Substitutions in a minibinder against an HTH hxlR-type domain-containing protein

The target was an HTH hxlR-type domain-containing protein from Candidatus Pelagibacteraceae.

Target sequence: MEKFNQKKSCPYSNAMELIGGKWKILIIGRIYENKKIRFNELKKTVTNISSQVLVRKLDEMRKDGLVVKIINRSQNVEYELSEFGKSAIPIIAALKKWSLGRKKEISKIVNI

Starting binder sequence: SAEELVDFFVLVADAALEAAKTESAEAAENILRFVRWFMRQALRRLDGGSEESREAARVIVRRYREFARAIRRMKREKEEEEASS

In silico complex, binder last:
């Protein structure tokens, strides 16, 4: 992420990049919405991610226990969230709801 | 910046605590594990070289401990309710 000016500003995107990259949060959401999804379909839903980056992020998330890799009888690879990975969903939903309409509320929350 | 990480972690911990109120005891345990994982990601971004980074790390760990106590209390209450039903 070289340039400062993003087309779609998101007040939490810089913090998310610092913590694990925007890719992991997006990947969690996309896997959740599809319950179980193939690699190529997941790549299509995560705008501008390369295959190499997606493979690396999924492997990191699998090692951290967030996603489960499934290989069926026809050798097709699919991904789903573990129960641990599903625990992120209500947290992400709360963060999205909070950040969509707020710019200056962060300082009030920290001070409480 | 270190201050931004502290602010974001506090926000995540508060959101997680709120989310846990309507979840099962098992889900609350998974939420606790997720916030711990999240804390580790935040601490990894802080190098230990500056006083600002070390102070931020101390604040994050303190908030995690407060969060964890609250979640464990909620989890016990949920387990008692489940056992009595």
């Amino acid at each position: 992420m070289e340039k400062f000016n993003q087309k779609k500003s998101c007040p939490y995107s810089n913090a998310m990049e610092l913590i694990g990259g925007k890719w992991k949060i997006l990947i969690i959401g996309r896997i959740y919405e599809n319950k179980k999804i193939r690699f190529n379909e997941l790549k299509k839903t995560v705008t501008n991610i390369s295959s190499q980056v997606l493979v690396r992020k999924l492997d990191e998330m699998r090692k951290d226990g967030l996603v489960v890799k499934i290989i069926n009888r026809s050798q097709n690879v699919e991904y789903e969230l573990s129960e641990f990975g599903k625990s992120a969903i209500p947290i992400i939903a709360a963060l999205k709801k909070w950040s969509l309409g707020r710019k200056k509320e962060i300082s009030k929350i920290v001070n409480i | 910046s270190a201050e931004e990480l502290v602010d974001f972690f506090v926000l995540v911990a508060d959101a997680a605590l709120e989310a846990a109120k309507t979840e099962s005891a098992e889900a609350a345990e998974n939420i606790l594990r997720f916030v711990r994982w999240f804390m580790r990601q935040a601490l990894r971004r802080l190098d230990g070289g500056s006083e600002e980074s070390r102070e931020a790390a101390r604040v994050i760990v303190r908030r995690y401990r407060e969060f964890a106590r609250a979640i464990r209390r909620m989890k016990r209450e949920k387990e008692e309710e489940e056992a009595s039903s």

All structures and binding effects described here, however plausible, were computed rather than measured.

Round 1 introduced p.Asn30Leu in the binder's second helix, and the predicted effect was positive. Asn30 had formed a hydrogen bond with the backbone of target Ser87, whereas the leucine lay against target Phe84. A hydrogen bond at the rim of an interface competes with water, so covering an aromatic ring with a nonpolar side chain may have been the better bargain. Leu30 entered the baseline.

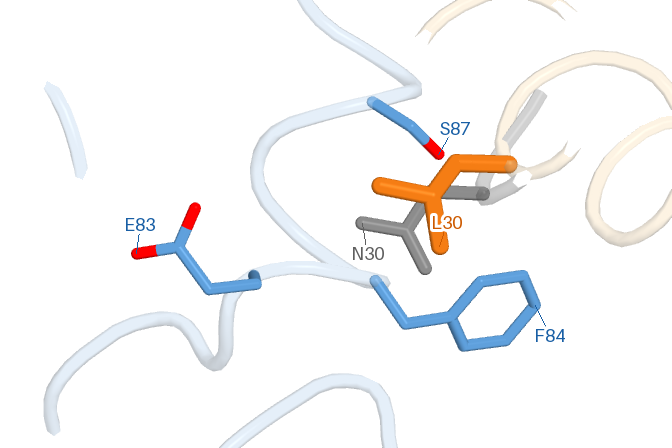
The p.Asn30Leu substitution beside target Glu83, Phe84 and Ser87, with the old side chain in gray, the new one in orange and target residues in blue. These views use one predicted model apiece and draw its polar contacts as dashes; the text counts only contacts that most of the models share.

In round 2, p.Ala15Gly in the first helix was computed to be strongly unfavorable. The binder's alanine had rested against target Ala94 and Leu95, and with glycine the complex could not be modelled reliably. Glycine both removes the methyl group and makes a helix more flexible, and either could have contributed. Ala15 was kept.

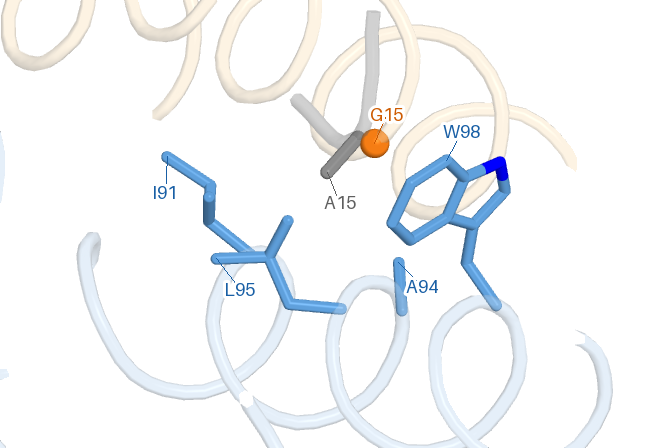
The p.Ala15Gly substitution near target Ile91, Ala94, Leu95 and Trp98.

Round 3 tested p.Phe34Leu in the second helix, and predicted binding was greatly reduced. The binder's Phe34 had sat among target Leu66, Phe84, Ala88 and Ile91, while the leucine variant had no dependable placement. Leucine is also hydrophobic, which suggests that this patch needed the size or flat shape of the ring. The baseline stood.

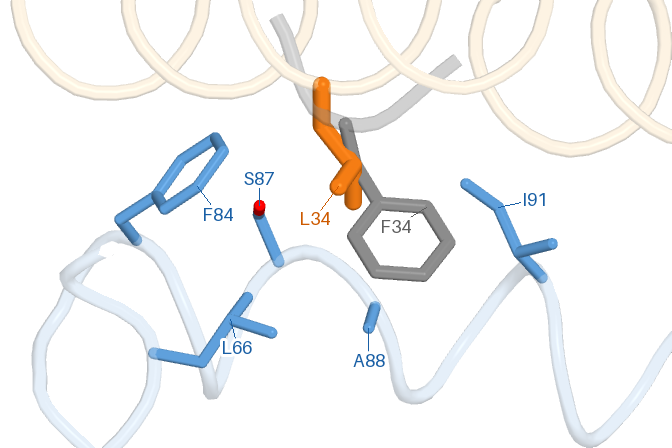
The p.Phe34Leu substitution among target Leu66, Phe84, Ser87, Ala88 and Ile91.

The calculation disfavored p.Ala19Tyr in round 4. Ala19, on the binder's first helix, had touched target Pro90, and with tyrosine the arrangement of the two chains became uncertain. Where helices approach within reach of a methyl group, there may be no room for a phenol ring. The alanine stayed.

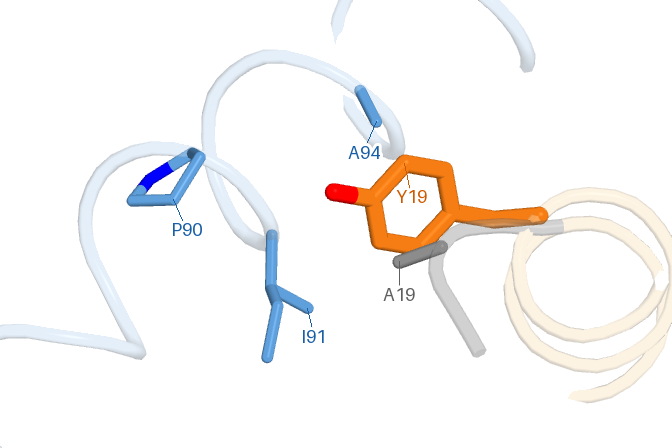
The p.Ala19Tyr substitution near target Pro90, Ile91 and Ala94.

Round 5 returned to binder position 15 with p.Ala15Gln, which was predicted to be deleterious. The glutamine still met target Leu95, but reached toward Trp98 in place of Ala94, bringing a polar amide into largely nonpolar surroundings. Taken with the glycine result, this suggested a site suited to a small, nonpolar, helix-forming residue, and the baseline kept its alanine.

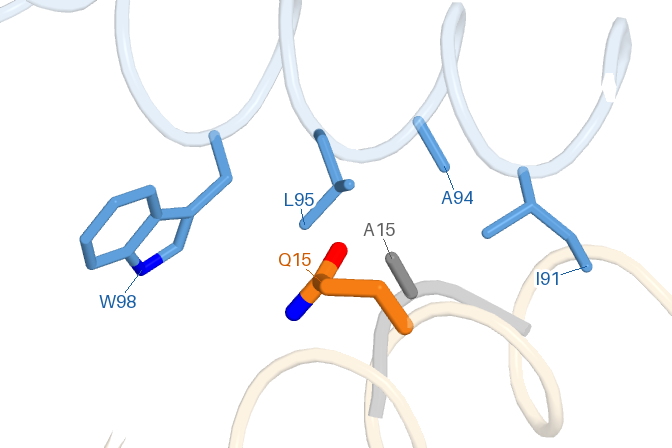
The p.Ala15Gln substitution beside target Ile91, Ala94, Leu95 and Trp98.

Round 6 combined p.Phe8Ala and p.Ala15Trp, both in the first helix, and the predicted effect was negative. The binder's Phe8 had covered target Tyr12, Ala15, Met16 and Ile19, and its Ala15 had adjoined target Ala94 and Leu95. The double variant gave no trustworthy model of the complex. Losing a ring could have left a gap and adding one could have caused crowding, but the two effects could not be separated. Neither substitution was retained.

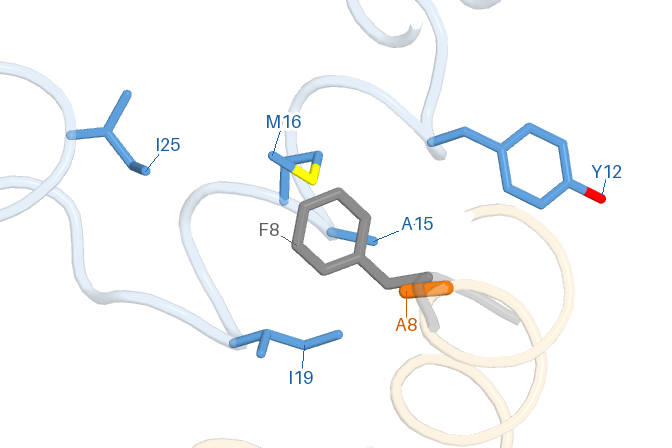
The p.Phe8Ala substitution near target Tyr12, Ala15, Met16, Ile19 and Ile25.

With p.Phe38Leu in round 7, predicted binding was reduced. Phe38, on the binder's second helix, had leaned on target Ile19, and the leucine variant could not be positioned with confidence. As at binder position 34, a smaller aliphatic group seemed unable to stand in for the aromatic ring, so the phenylalanine remained.

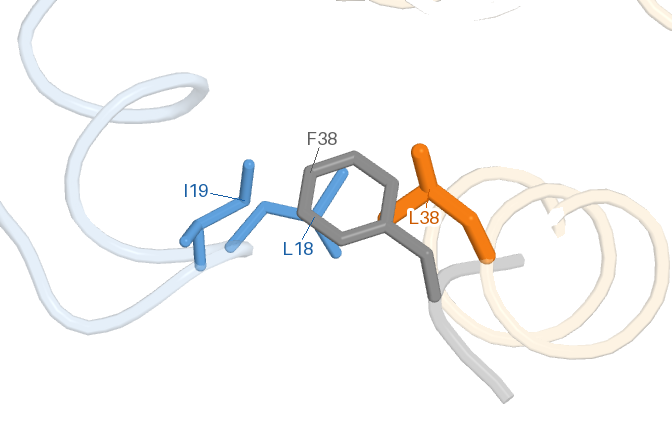
The p.Phe38Leu substitution beside target Leu18 and Ile19.

Round 8 paired p.Leu5His, early in the first helix, with p.Glu23Gln, in the loop that follows it, and the pair was computed to be favorable. The binder's Leu5 had contacted target Ala15 and Ile19, whereas the histidine had no consistent partner in this model. Glu23 had only grazed target Pro90, and the glutamine settled against it. Elsewhere, binder Ala19 gained contact with target Ile91, and binder Phe34 with target Ile25 and Ile28.

An uncharged amide may sit more easily than a carboxylate beside a proline ring, and the other new contacts hinted at closer seating on the hydrophobic surface. Neither substitution was tested alone, so the credit belonged to the pair, and both joined the baseline.

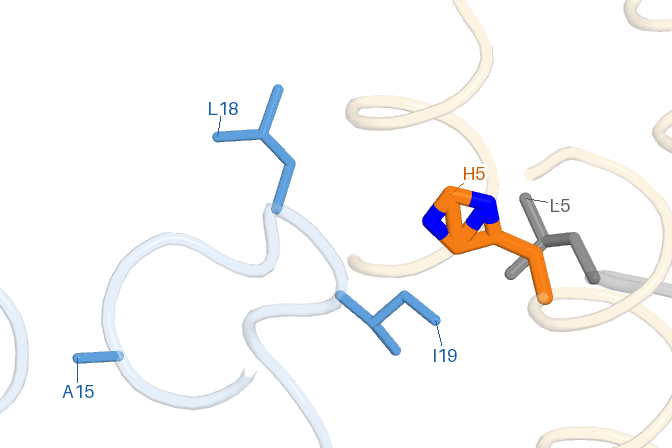
The p.Leu5His substitution near target Ala15, Leu18 and Ile19.

In round 9, p.Leu11Ile in the first helix was disfavored by the calculation. The binder's Leu11 had spanned target Leu95, Trp98 and Ile106, but isoleucine kept only Trp98, and the binder moved on the target. Its His5 picked up target Leu18, while its Asp14, Ala19 and Gln23 parted from target Trp98, Ile91 and Pro90, respectively. Isoleucine branches closer to the backbone than leucine, and that difference in shape probably disturbed the fit along the helix. Leu11 was kept.

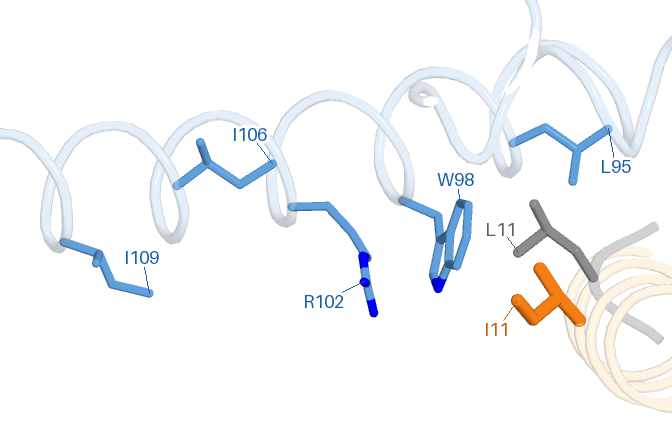
The p.Leu11Ile substitution near target Leu95, Trp98, Arg102, Ile106 and Ile109.

Round 10 reversed a charge on the first helix with p.Glu18Lys, and the predicted effect was negative. The binder's Glu18 had lain against target Trp98, whereas the lysine made no lasting contact, and binder Ala19 also lost touch with target Ile91. Lysine can interact well with tryptophan, but that pairing did not appear here. The lost packing may explain the result, though a role for charge could not be excluded. The glutamate stayed.

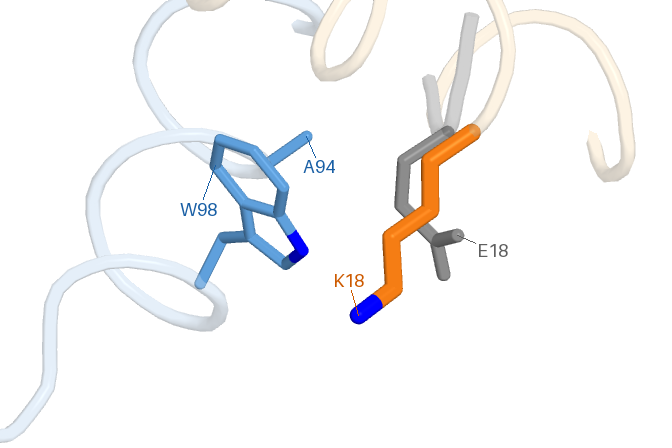
The p.Glu18Lys substitution beside target Ala94 and Trp98.

The substitution in round 11, p.Ala28Val in the second helix, was predicted to be beneficial. Neither alanine nor valine was in regular contact with the target, so the interface offered no explanation. Better packing within the binder was one untested possibility. Val28 was carried forward.

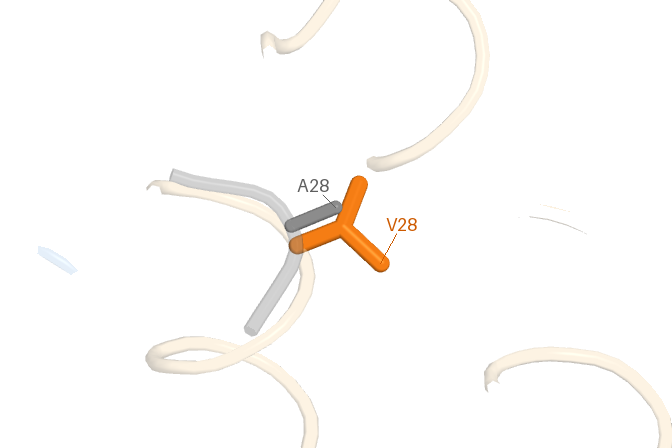
The p.Ala28Val substitution, with no target residue close enough to be drawn.

Predicted binding was essentially unchanged by p.Arg33Lys in round 12. On the binder's second helix, arginine and lysine both lay against target Phe84, and in the lysine variant binder Phe34 also picked up that ring. Each has a long aliphatic stem with a positive tip, so the guanidinium group apparently added nothing special. The baseline retained Arg33.

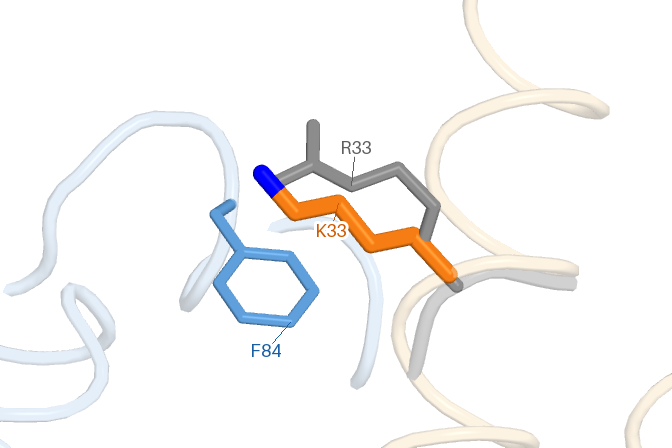
The p.Arg33Lys substitution beside target Phe84.

Round 13 brought p.His5Tyr, which was computed to be strongly unfavorable. In the current baseline the binder's His5 touched target Leu18, and the tyrosine instead formed a hydrogen bond with target Glu17. Binder Ala15 and Leu30 gained contacts with target Ala94 and Phe84, respectively, but binder Phe8 lost target Lys22. The longer ring may have altered how this end of the helix was seated, although the contacts did not account for so large a penalty. His5 remained.

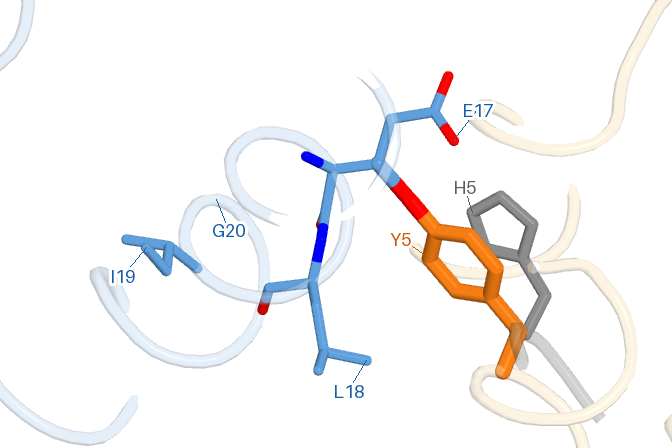
The p.His5Tyr substitution near target Glu17, Leu18, Ile19 and Gly20.

In round 14, p.Val59Thr in the third helix was predicted to be neutral. Neither side chain engaged the target in any consistent way. Threonine has nearly the shape of valine, and its hydroxyl was apparently tolerated away from the interface. The baseline was left as it was.

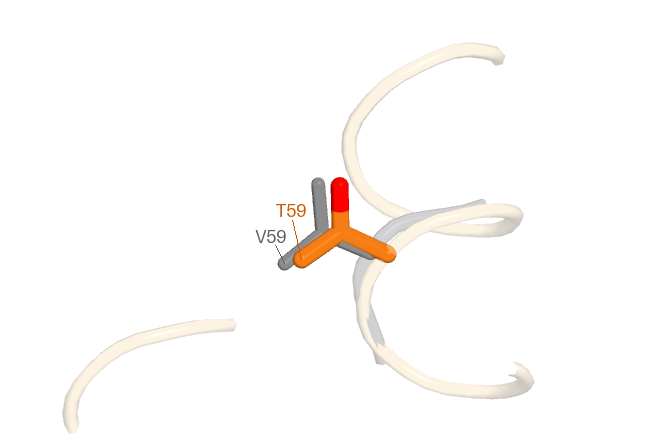
The p.Val59Thr substitution, with no target residue near enough to be shown.

Round 15 tested p.Val12Ile in the first helix, and the calculation neither favored nor disfavored it. The binder's valine had brushed target Ile91, and isoleucine added a similarly faint contact with Leu95. The extra carbon seemed to fit without burying enough surface to matter. Val12 stayed.

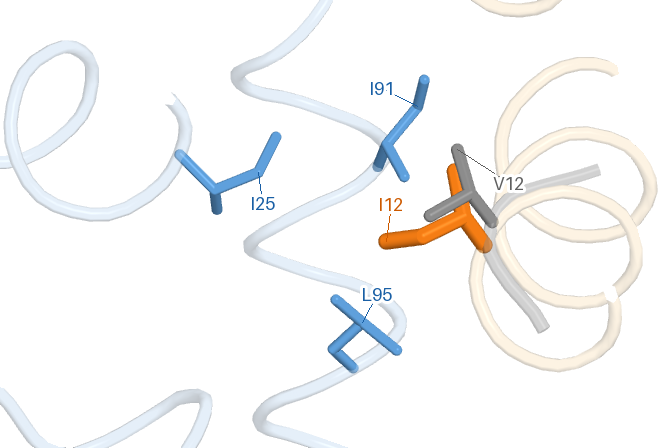
The p.Val12Ile substitution near target Ile25, Ile91 and Leu95.

With p.Arg45Asp in round 16, predicted binding was improved. Arg45, on the binder's second helix, had lain against target Gly20, with its positive charge close to target Lys24 and Lys57. Aspartate preserved the Gly20 contact and formed a hydrogen bond with the backbone of target Gly21. Binder Trp37 also gained target Met61, while binder Ala19 lost target Ile91. Relief of charge repulsion, together with an acceptor for an exposed backbone amide, plausibly explained the gain. Asp45 entered the baseline.

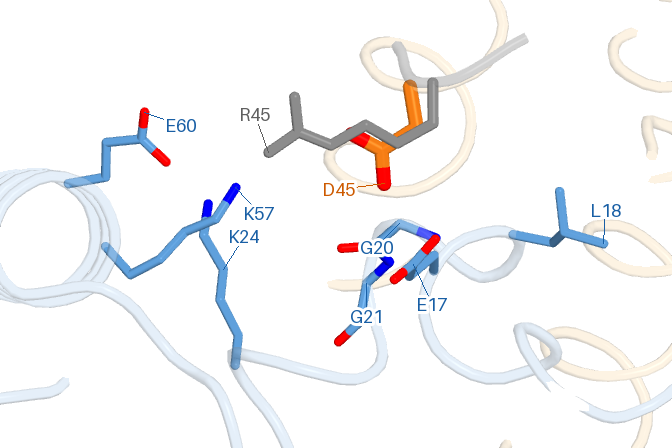
The p.Arg45Asp substitution near target Gly20, Gly21, Lys24 and Lys57.

The best design overall carried p.Leu5His, p.Glu23Gln, p.Ala28Val, p.Asn30Leu and p.Arg45Asp. Its predicted binding was greatly improved over the starting design, and its interface was modelled with confidence.

Final binder sequence: SAEEHVDFFVLVADAALEAAKTQSAEAVELILRFVRWFMRQALRDLDGGSEESREAARVIVRRYREFARAIRRMKREKEEEEASS

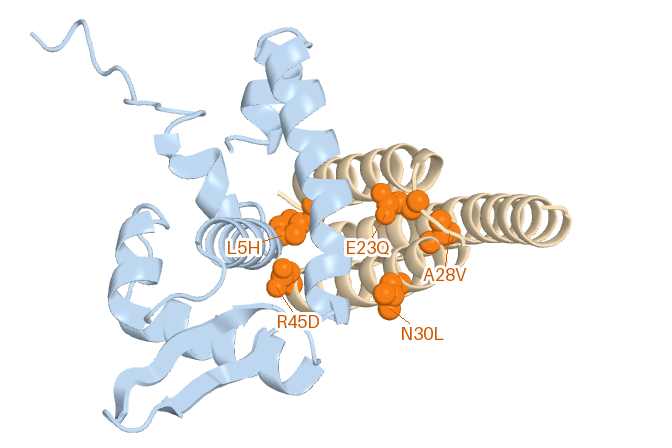
The whole final complex, with the target in pale blue, the binder in pale orange and the side chains that differ from the start as orange spheres.

Taken together, the predictions favored an aromatic core on the binder's second helix. In the final model, Phe34 occupied the patch formed by target Ile25, Ile28, Leu66, Ala88 and Ile91, and Phe38 covered target Gly21 and Ile25. Leucine was disfavored at both positions. Binder Trp37, which was never varied, lay among target Lys24, Met61, Leu66 and Phe84 and formed a hydrogen bond with Asp64. At the edge near target Phe84, arginine and lysine served about equally at binder position 33. Leucine was preferred to asparagine at position 30, although its contact with that ring did not persist in the final model.

On the first helix, the calculations favored a close fit, with binder Leu11 against target Leu95 and Trp98, and small alanines at positions 15 and 19 facing target Leu95 and Pro90. Binder Glu18 also met Trp98, while Phe8 had come to lie on target Lys22 and Ile25 and was never replaced on its own. His5 and Gln23 were favored as a pair. The choices to avoid, by these predictions, were tyrosine at binder position 5 or 19, isoleucine at 11, glycine or glutamine at 15, and lysine at 18.

Near target Gly21 and Lys24, the predictions favored a short acidic residue at binder position 45 over a positive one. Binder Gln41 also formed a hydrogen bond with that lysine, while binder Arg44 still held a like charge close to it, a possible liability that went untested.